# Recognition of a FliJ family helix by a helical minibinder

The starting design is a 63-residue minibinder that lays two helices against a helical stretch of its target, a flagellar FliJ family protein from Kordiimonas. All structures and binding outcomes described here are computed, and none comes from an experiment.

Target sequence: MASRLDNIIRLRQWELDEERRNLAILQGKQDALYHEIHILEEEVIEQKKASSLEVFSLTVGAYMAGVRKKQDLISHQIDELEQEISKQQDKVAESFRELKTYEIAREQEQKRIQQAEAREEQQTYDEQALRGYARGGDPFDSGF

Starting binder sequence: MSRKEEAEALLEAAEELLEEAEEEGDEEDPEENRRFMRFLRRFREAVREVLREEDEAERRAAQ

Structure prediction before any mutation:
Amino acid sequence: MASRLDNIIRLRQWELDEERRNLAILQGKQDALYHEIHILEEEVIEQKKASSLEVFSLTVGAYMAGVRKKQDLISHQIDELEQEISKQQDKVAESFRELKTYEIAREQEQKRIQQAEAREEQQTYDEQALRGYARGGDPFDSGF
Amino acid sequence: MSRKEEAEALLEAAEELLEEAEEEGDEEDPEENRRFMRFLRRFREAVREVLREEDEAERRAAQ
């Protein structure tokens, strides 16, 4: 029983680790998308500074429209990825609960074993005490 | 231990547990045993997928 539970816990722990790894991959993809948006925002700031010497340019307007469209596309991708992350977080939570179920079962089995050992020790002690009490009447009769 | 070696060891452990669950059958708690066997089969397939991915990654790195 104990070695079976230990093996089950190993399998559940590996499953949890794989689900956490999958979550980290998705979160890394989302971080990369947020970083891309930040880069685009910096490019807009730098382009506005560079065009301050020229009041208006048709090429600047087309460039800004392109950046805005790209930012919208990336924002849409982030929203879709957030849905995947939420589903993966649910999988991690489920895997964690399953692992905890078996860990609690192992703890309960270990307590049962310890209680059985304590009862055996107490029974031995009680038998020795009864032999000592009975020796008050006939010491040699309690010999074995 | 590498990820591949750990996956191979876990696959062996899952197969042993599955054999034990099949031998015990439905004697103690048939529904729980059936659910446990379903988990073991699903786990086995997941580990096999990891092993296939590791083998493909090794082939790409060798090219």
């Amino acid at each position: 029983m104990a070695s079976r539970l230990d093996n089950i816990i190993r399998l559940r722990q590996w499953e949890l680790d794989e689900e956490r790894r999958n979550l980290a991959i998705l979160q890394g993809k989302q971080d990369a998308l947020y970083h891309e948006i930040h880069i685009l925002e910096e490019e807009v700031i730098e382009q506005k500074k560079a065009s301050s010497l020229e009041v208006f340019s048709l090429t600047v307007g087309a460039y800004m429209a392109g950046v805005r469209k790209k930012q919208d596309l990336i924002s849409h991708q982030i929203d879709e990825l957030e849905q995947e992350i939420s589903k993966q977080q649910d999988k991690v939570a489920e895997s964690f609960r399953e692992l905890k179920t078996y860990e609690i079962a192992r703890e309960q089995e270990q307590k049962r074993i310890q209680q059985a050992e304590a009862r055996e020790e107490q029974q031995t002690y009680d038998e020795q005490a009864l032999r000592g009490y009975a020796r008050g009447g006939d010491p040699f009769d309690s010999g074995f | 231990m590498s990820r591949k070696e750990e996956a191979e060891a876990l696959l062996e452990a899952a197969e042993e547990l599955l054999e034990e669950a099949e031998e015990e059958g439905d004697e103690e708690d048939p529904e729980e045993n059936r659910r446990f066997m379903r988990f073991l089969r699903r786990f086995r397939e997941a580990v096999r997928e990891v092993l296939r991915e590791e083998d493909e990654a090794e082939r790409r790195a060798a090219q």

From the binder's first helix, L10 rests against target R10, L11 and W14, and L17 against target R4 and N7. From the second, F36 meets target I8, F39 meets target L11 and R12, and F43 spans target L11 and W14. Binder V47 and V50 also lean on that tryptophan.

Salt bridges join binder R3, E24 and R42 to target E18, R4 and E15, respectively. Binder R3 also lies near a like charge, target R21, as does binder R42 near target R12. Every replacement below is made in the binder and judged against the incumbent, the best design so far.

## E6S/A14L

The pair E6S/A14L is predicted to weaken binding. In the first helix, E6 only grazes target W14 and A14 grazes target L11. The variant cannot be placed reliably on the target. Leucine may crowd a space suited to alanine, but the two effects cannot be separated.

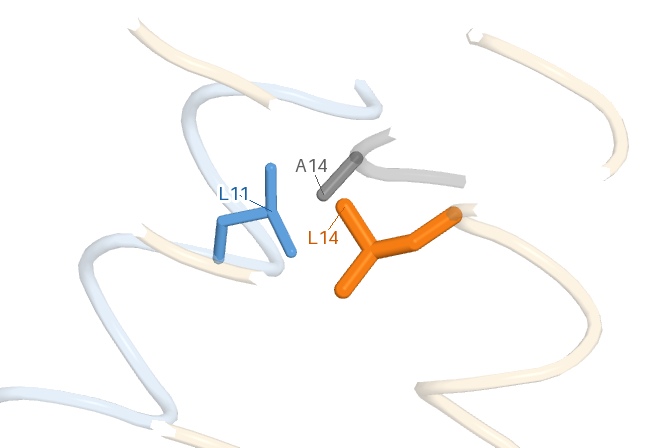
A14L beside target L11, with the old side chain gray, the new one orange and the target residue blue. Only one of the repeated predictions is pictured each time, with dashes for its possible hydrogen bonds; only those that persist from model to model count as bonds in the text.

## L17W/F43V

Together, L17W and F43V are computed to be strongly unfavorable. One enlarges the side chain against target R4 and N7, while the other removes the ring spanning target L11 and W14. No dependable arrangement emerges, and either crowding or lost packing could be responsible.

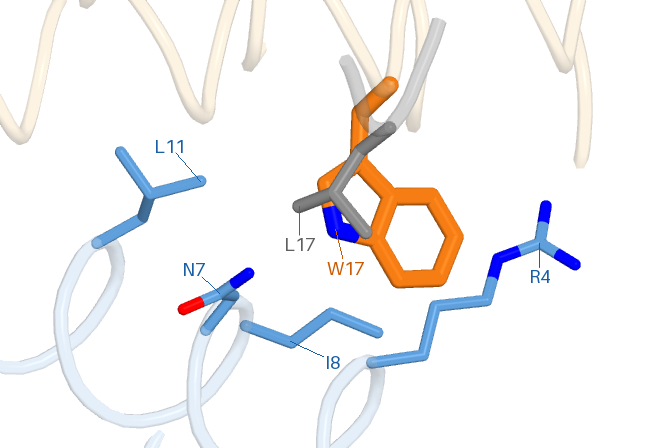
L17W with target R4, N7, I8 and L11.

## E6I

On its own, E6I is predicted to weaken binding. The glutamate's marginal contact with target W14 does not explain this, and the variant's placement is uncertain. A long, charged side chain may suit this helical position better than a branched hydrophobic one.

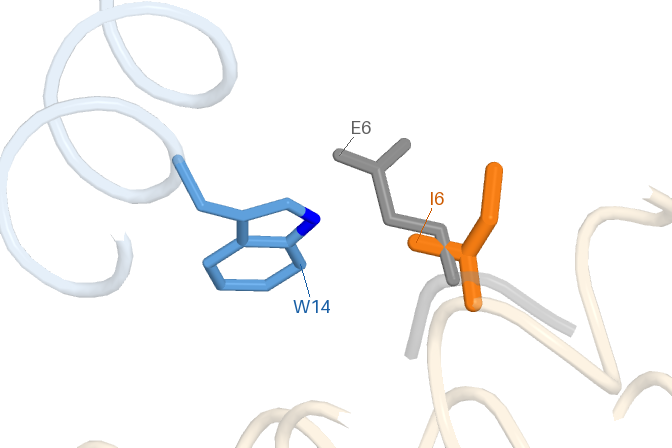
E6I next to target W14.

## F39M

Predicted binding weakens sharply with F39M. The phenylalanine lies against target L11 and R12, and the methionine variant has no well-defined binding position. At this stage the interface may depend on the broad, rigid ring to seat the second helix.

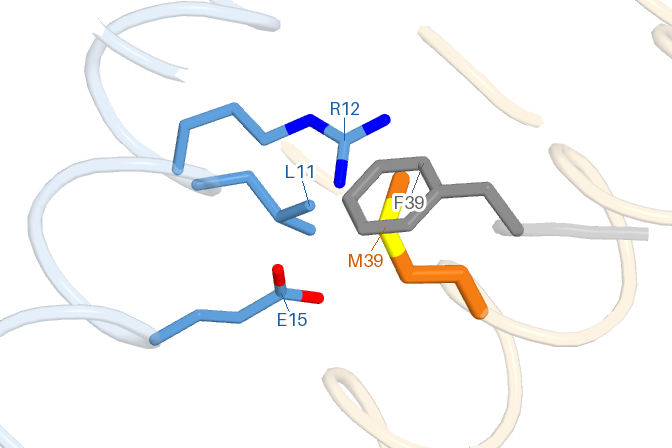
F39M with target L11, R12 and E15.

## L17I

The replacement L17I is computed to be highly unfavorable. Leucine contacts target R4 and N7, whereas its isomer yields no trustworthy complex. Since size and hydrophobicity hardly change, shape is the likely cause: isoleucine branches next to the backbone, leucine one carbon farther out.

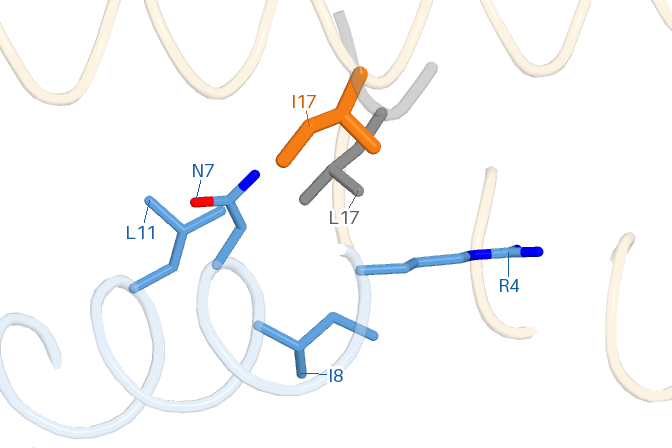
L17I among target R4, N7, I8 and L11.

## L17F/E27L

Combining L17F with E27L is predicted to weaken binding greatly. Binder E27 sits in the loop without a lasting target contact, and the variant's contacts cannot be assigned. Losing leucine's fit against target R4 and N7 would agree with the other results at position 17, although the loop replacement may contribute.

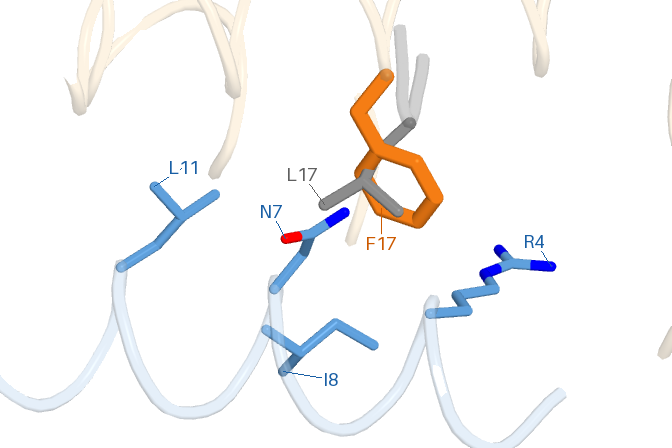
L17F alongside target R4, N7, I8 and L11.

## R3Y

R3Y, near the start of the first helix, is computed to be unfavorable. Arginine forms a salt bridge with target E18 while lying close to target R21. Tyrosine instead hydrogen-bonds to E18 and rests against R21. The charge pair appears to be worth more than the new contacts and the relief from repulsion.

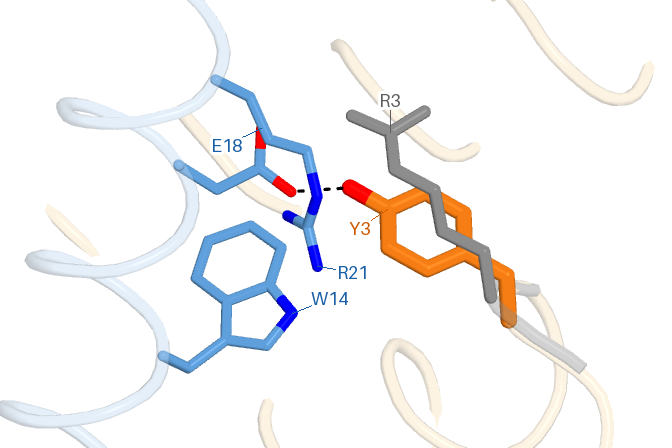
R3Y with target W14, E18 and R21.

## A13I

A13I is predicted to strengthen binding, and this variant becomes the incumbent. Alanine scarcely reaches target R10 and L11 from the first helix, whereas isoleucine settles against target N7 and L11. The larger side chain probably fills spare room and buries more of the target's nonpolar surface.

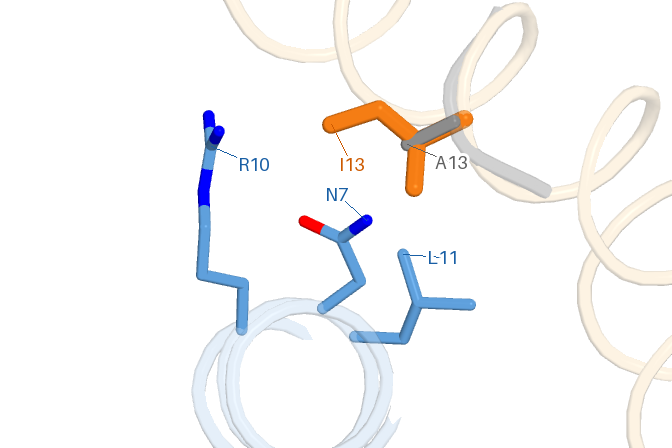
A13I with target N7, R10 and L11.

## E6R

Predicted binding is essentially unchanged by E6R, which is not kept here. Where glutamate only brushes target W14, arginine lies against the ring and forms a salt bridge with target D17. Binder E27 also pairs with target R4. Such bridges may gain little, because water already stabilizes the separate charges well.

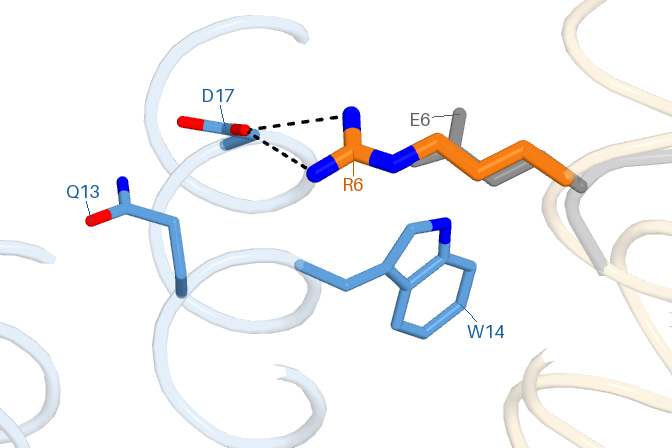
E6R near target Q13, W14 and D17.

## F43Y

F43Y is computed to be severely unfavorable. Phenylalanine covers target L11 and W14, and adding a hydroxyl leaves the binder without a credible placement. This nonpolar site plausibly offers the hydroxyl neither room nor a hydrogen-bond partner.

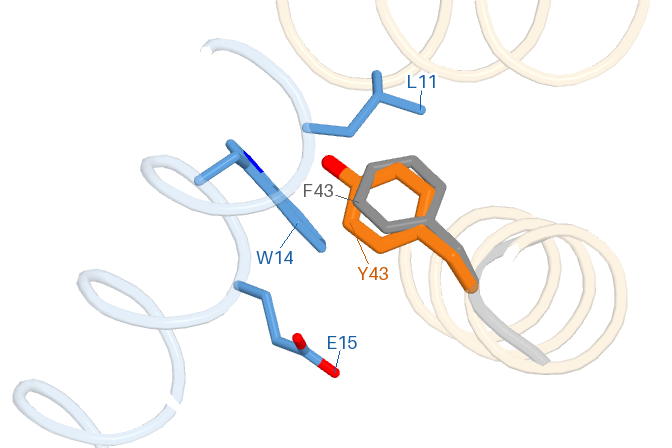
F43Y laid onto the earlier design's pose, with target L11, W14 and E15.

## V47I

The computed effect of V47I is neutral, so valine stays. Both side chains contact target W14 from the second helix, and the extra carbon finds no new partner.

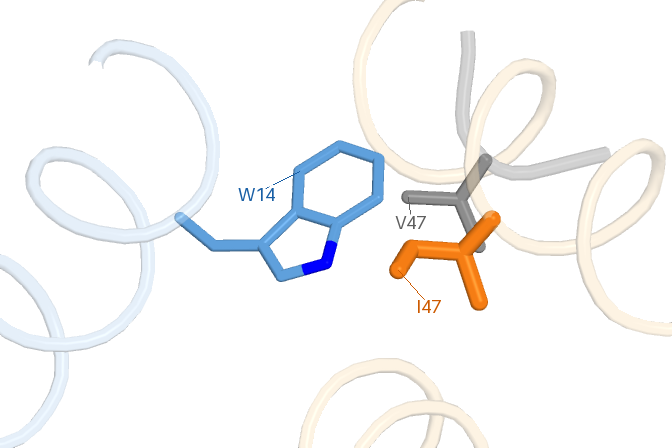
V47I beside target W14.

## E20L/F39Y

E20L/F39Y leaves predicted binding about level, and the incumbent stands. Binder position 20 gives up a glancing contact with target R4. The tyrosine keeps target R12 but trades target L11 for packing and a hydrogen bond with target E15.

Elsewhere, binder L17 gains target L11 and binder F43 gains target E15, while binder R42 loses both its bridge to E15 and its proximity to target R12. These gains and losses may cancel.

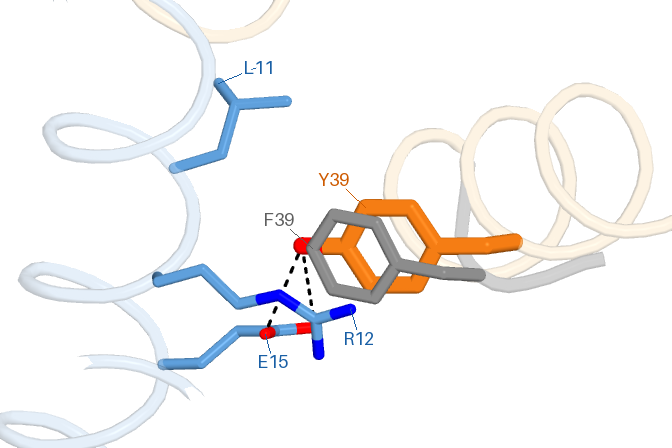
F39Y with target L11, R12 and E15.

## A57E

A57E makes no appreciable difference to predicted binding and is not retained. Neither side chain holds a contact with the target from this position, late in the second helix.

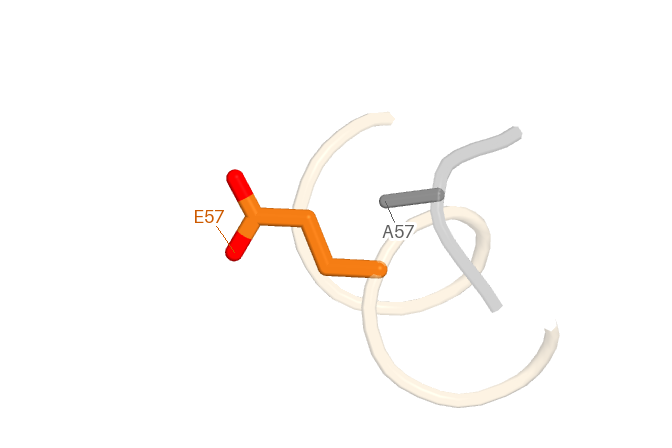
A57E, with no target residue close enough to be drawn.

## L10I

L10I is computed to be favorable and joins A13I in the incumbent. Isoleucine touches the same target residues as leucine: R10, L11 and W14. Around it, binder L17 gains contact with target L11 as binder F39 loses it, and binder R42 no longer engages target E15 or R12. A subtly better fit is possible, but the contacts give no clear explanation.

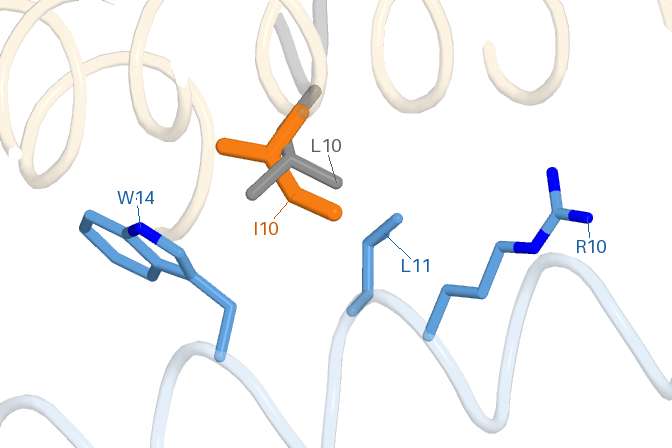
L10I against target R10, L11 and W14.

## E6R/F36L

The pair E6R/F36L is predicted to strengthen binding, and both replacements are carried forward. Arginine here only skims target W14, as glutamate does. In the second helix, F36 touches target R4 and I8, while the smaller leucine keeps only I8.

Binder F39 regains target L11, and binder R42 recovers its bridge to target E15 along with its proximity to target R12. The earlier neutral result for E6R points toward F36L, but it comes from a different incumbent, so the credit stays with the pair.

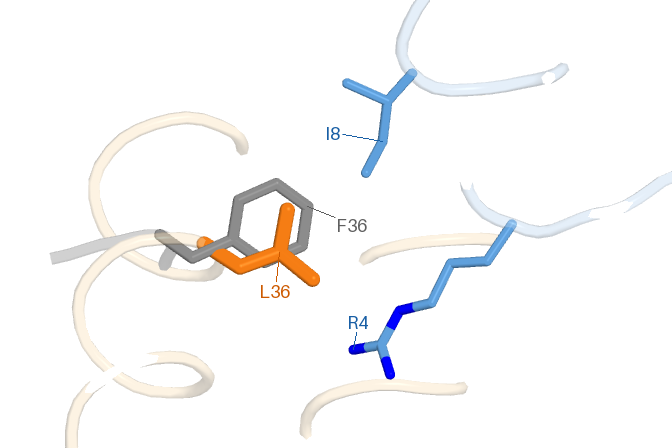
F36L with target R4 and I8.

## F39M in the updated design

This time F39M is computed to be roughly neutral, and it is not adopted. Methionine contacts target I8 in place of L11 and R12. Binder R6 gains packing with target W14 and a bridge to target D17, and contact with target R10 passes from binder I10 to I13. Binder L17 loses target L11, and binder L36 loses target I8.

The same replacement is very costly in the starting design, so the intervening changes may have made the interface less reliant on this ring.

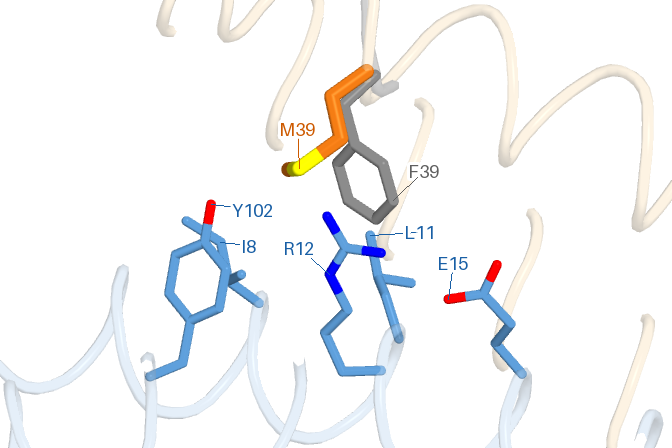
F39M with target I8, L11, R12, E15 and Y102.

## A46L

With A46L, predicted binding stays much the same, and alanine remains. Leucine turns a faint contact with target W14 into full packing. Binder I10, F43, V47 and V50 already surround that ring, perhaps leaving little to gain.

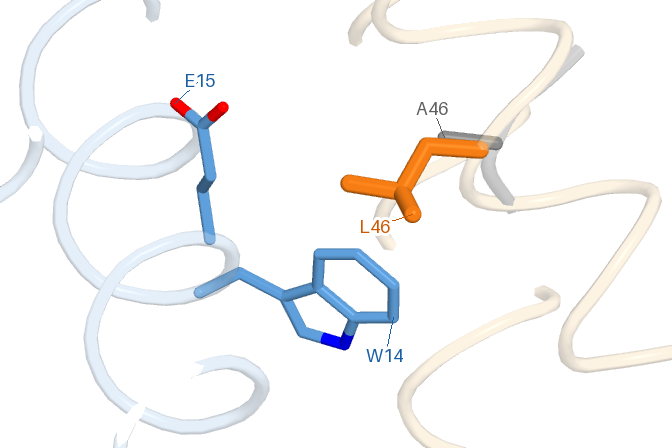
A46L near target W14 and E15.

## N33Y

N33Y is predicted neither to strengthen nor to weaken binding appreciably, and is set aside. Early in the second helix, asparagine just reaches target R4. Tyrosine finds no consistent partner, and binder L36 loses target I8 at no evident cost.

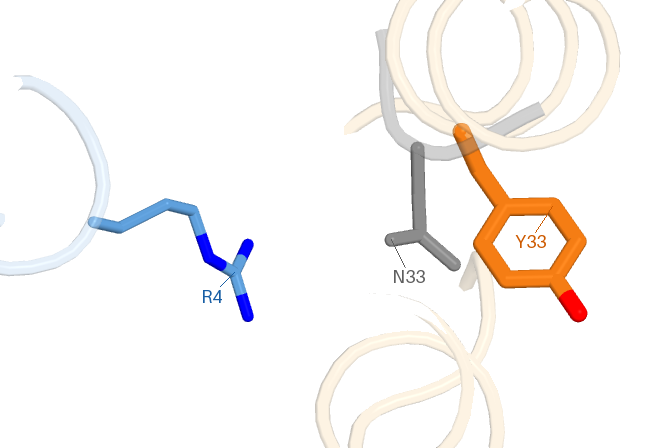
N33Y with target R4.

## The resulting design

The best design carries E6R/L10I/A13I/F36L. It is predicted to bind far more strongly than the start, through a confidently modelled interface.

Final binder sequence: MSRKERAEAILEIAEELLEEAEEEGDEEDPEENRRLMRFLRRFREAVREVLREEDEAERRAAQ

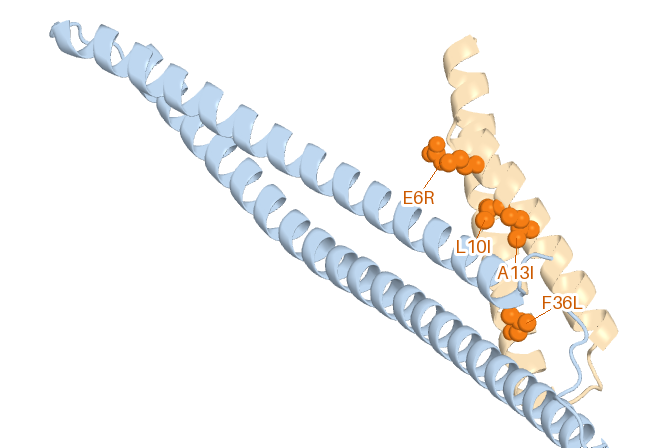
The whole final complex, with the target pale blue, the binder pale orange and the side chains that differ from the start as orange spheres.

## What this target wants from a binder

The predictions favor closely fitted nonpolar side chains along target N7, I8, L11 and W14. On the binder's first helix, that means isoleucine at 10 and 13 and leucine at 17, with alanine retained at 14. Shape matters locally, since exchanging leucine for isoleucine helps at 10 and is very costly at 17.

On the second helix, they favor phenylalanine at 43, with valine sufficient at 47 and retained at 50 beside target W14. Leucine at 36 is favored in company with arginine at 6. Phenylalanine is the safest choice at 39, where tolerance of alternatives appears to depend on the rest of the design.

Around this core, the best model pairs binder R3, E24 and R42 with target E18, R4 and E15, though only the first pairing is probed directly. The predictions argue against reshaping binder L17, adding a hydroxyl to F43, trading R3 for tyrosine or placing isoleucine at 6. Extra bulk at 46 or 47 brings no computed benefit.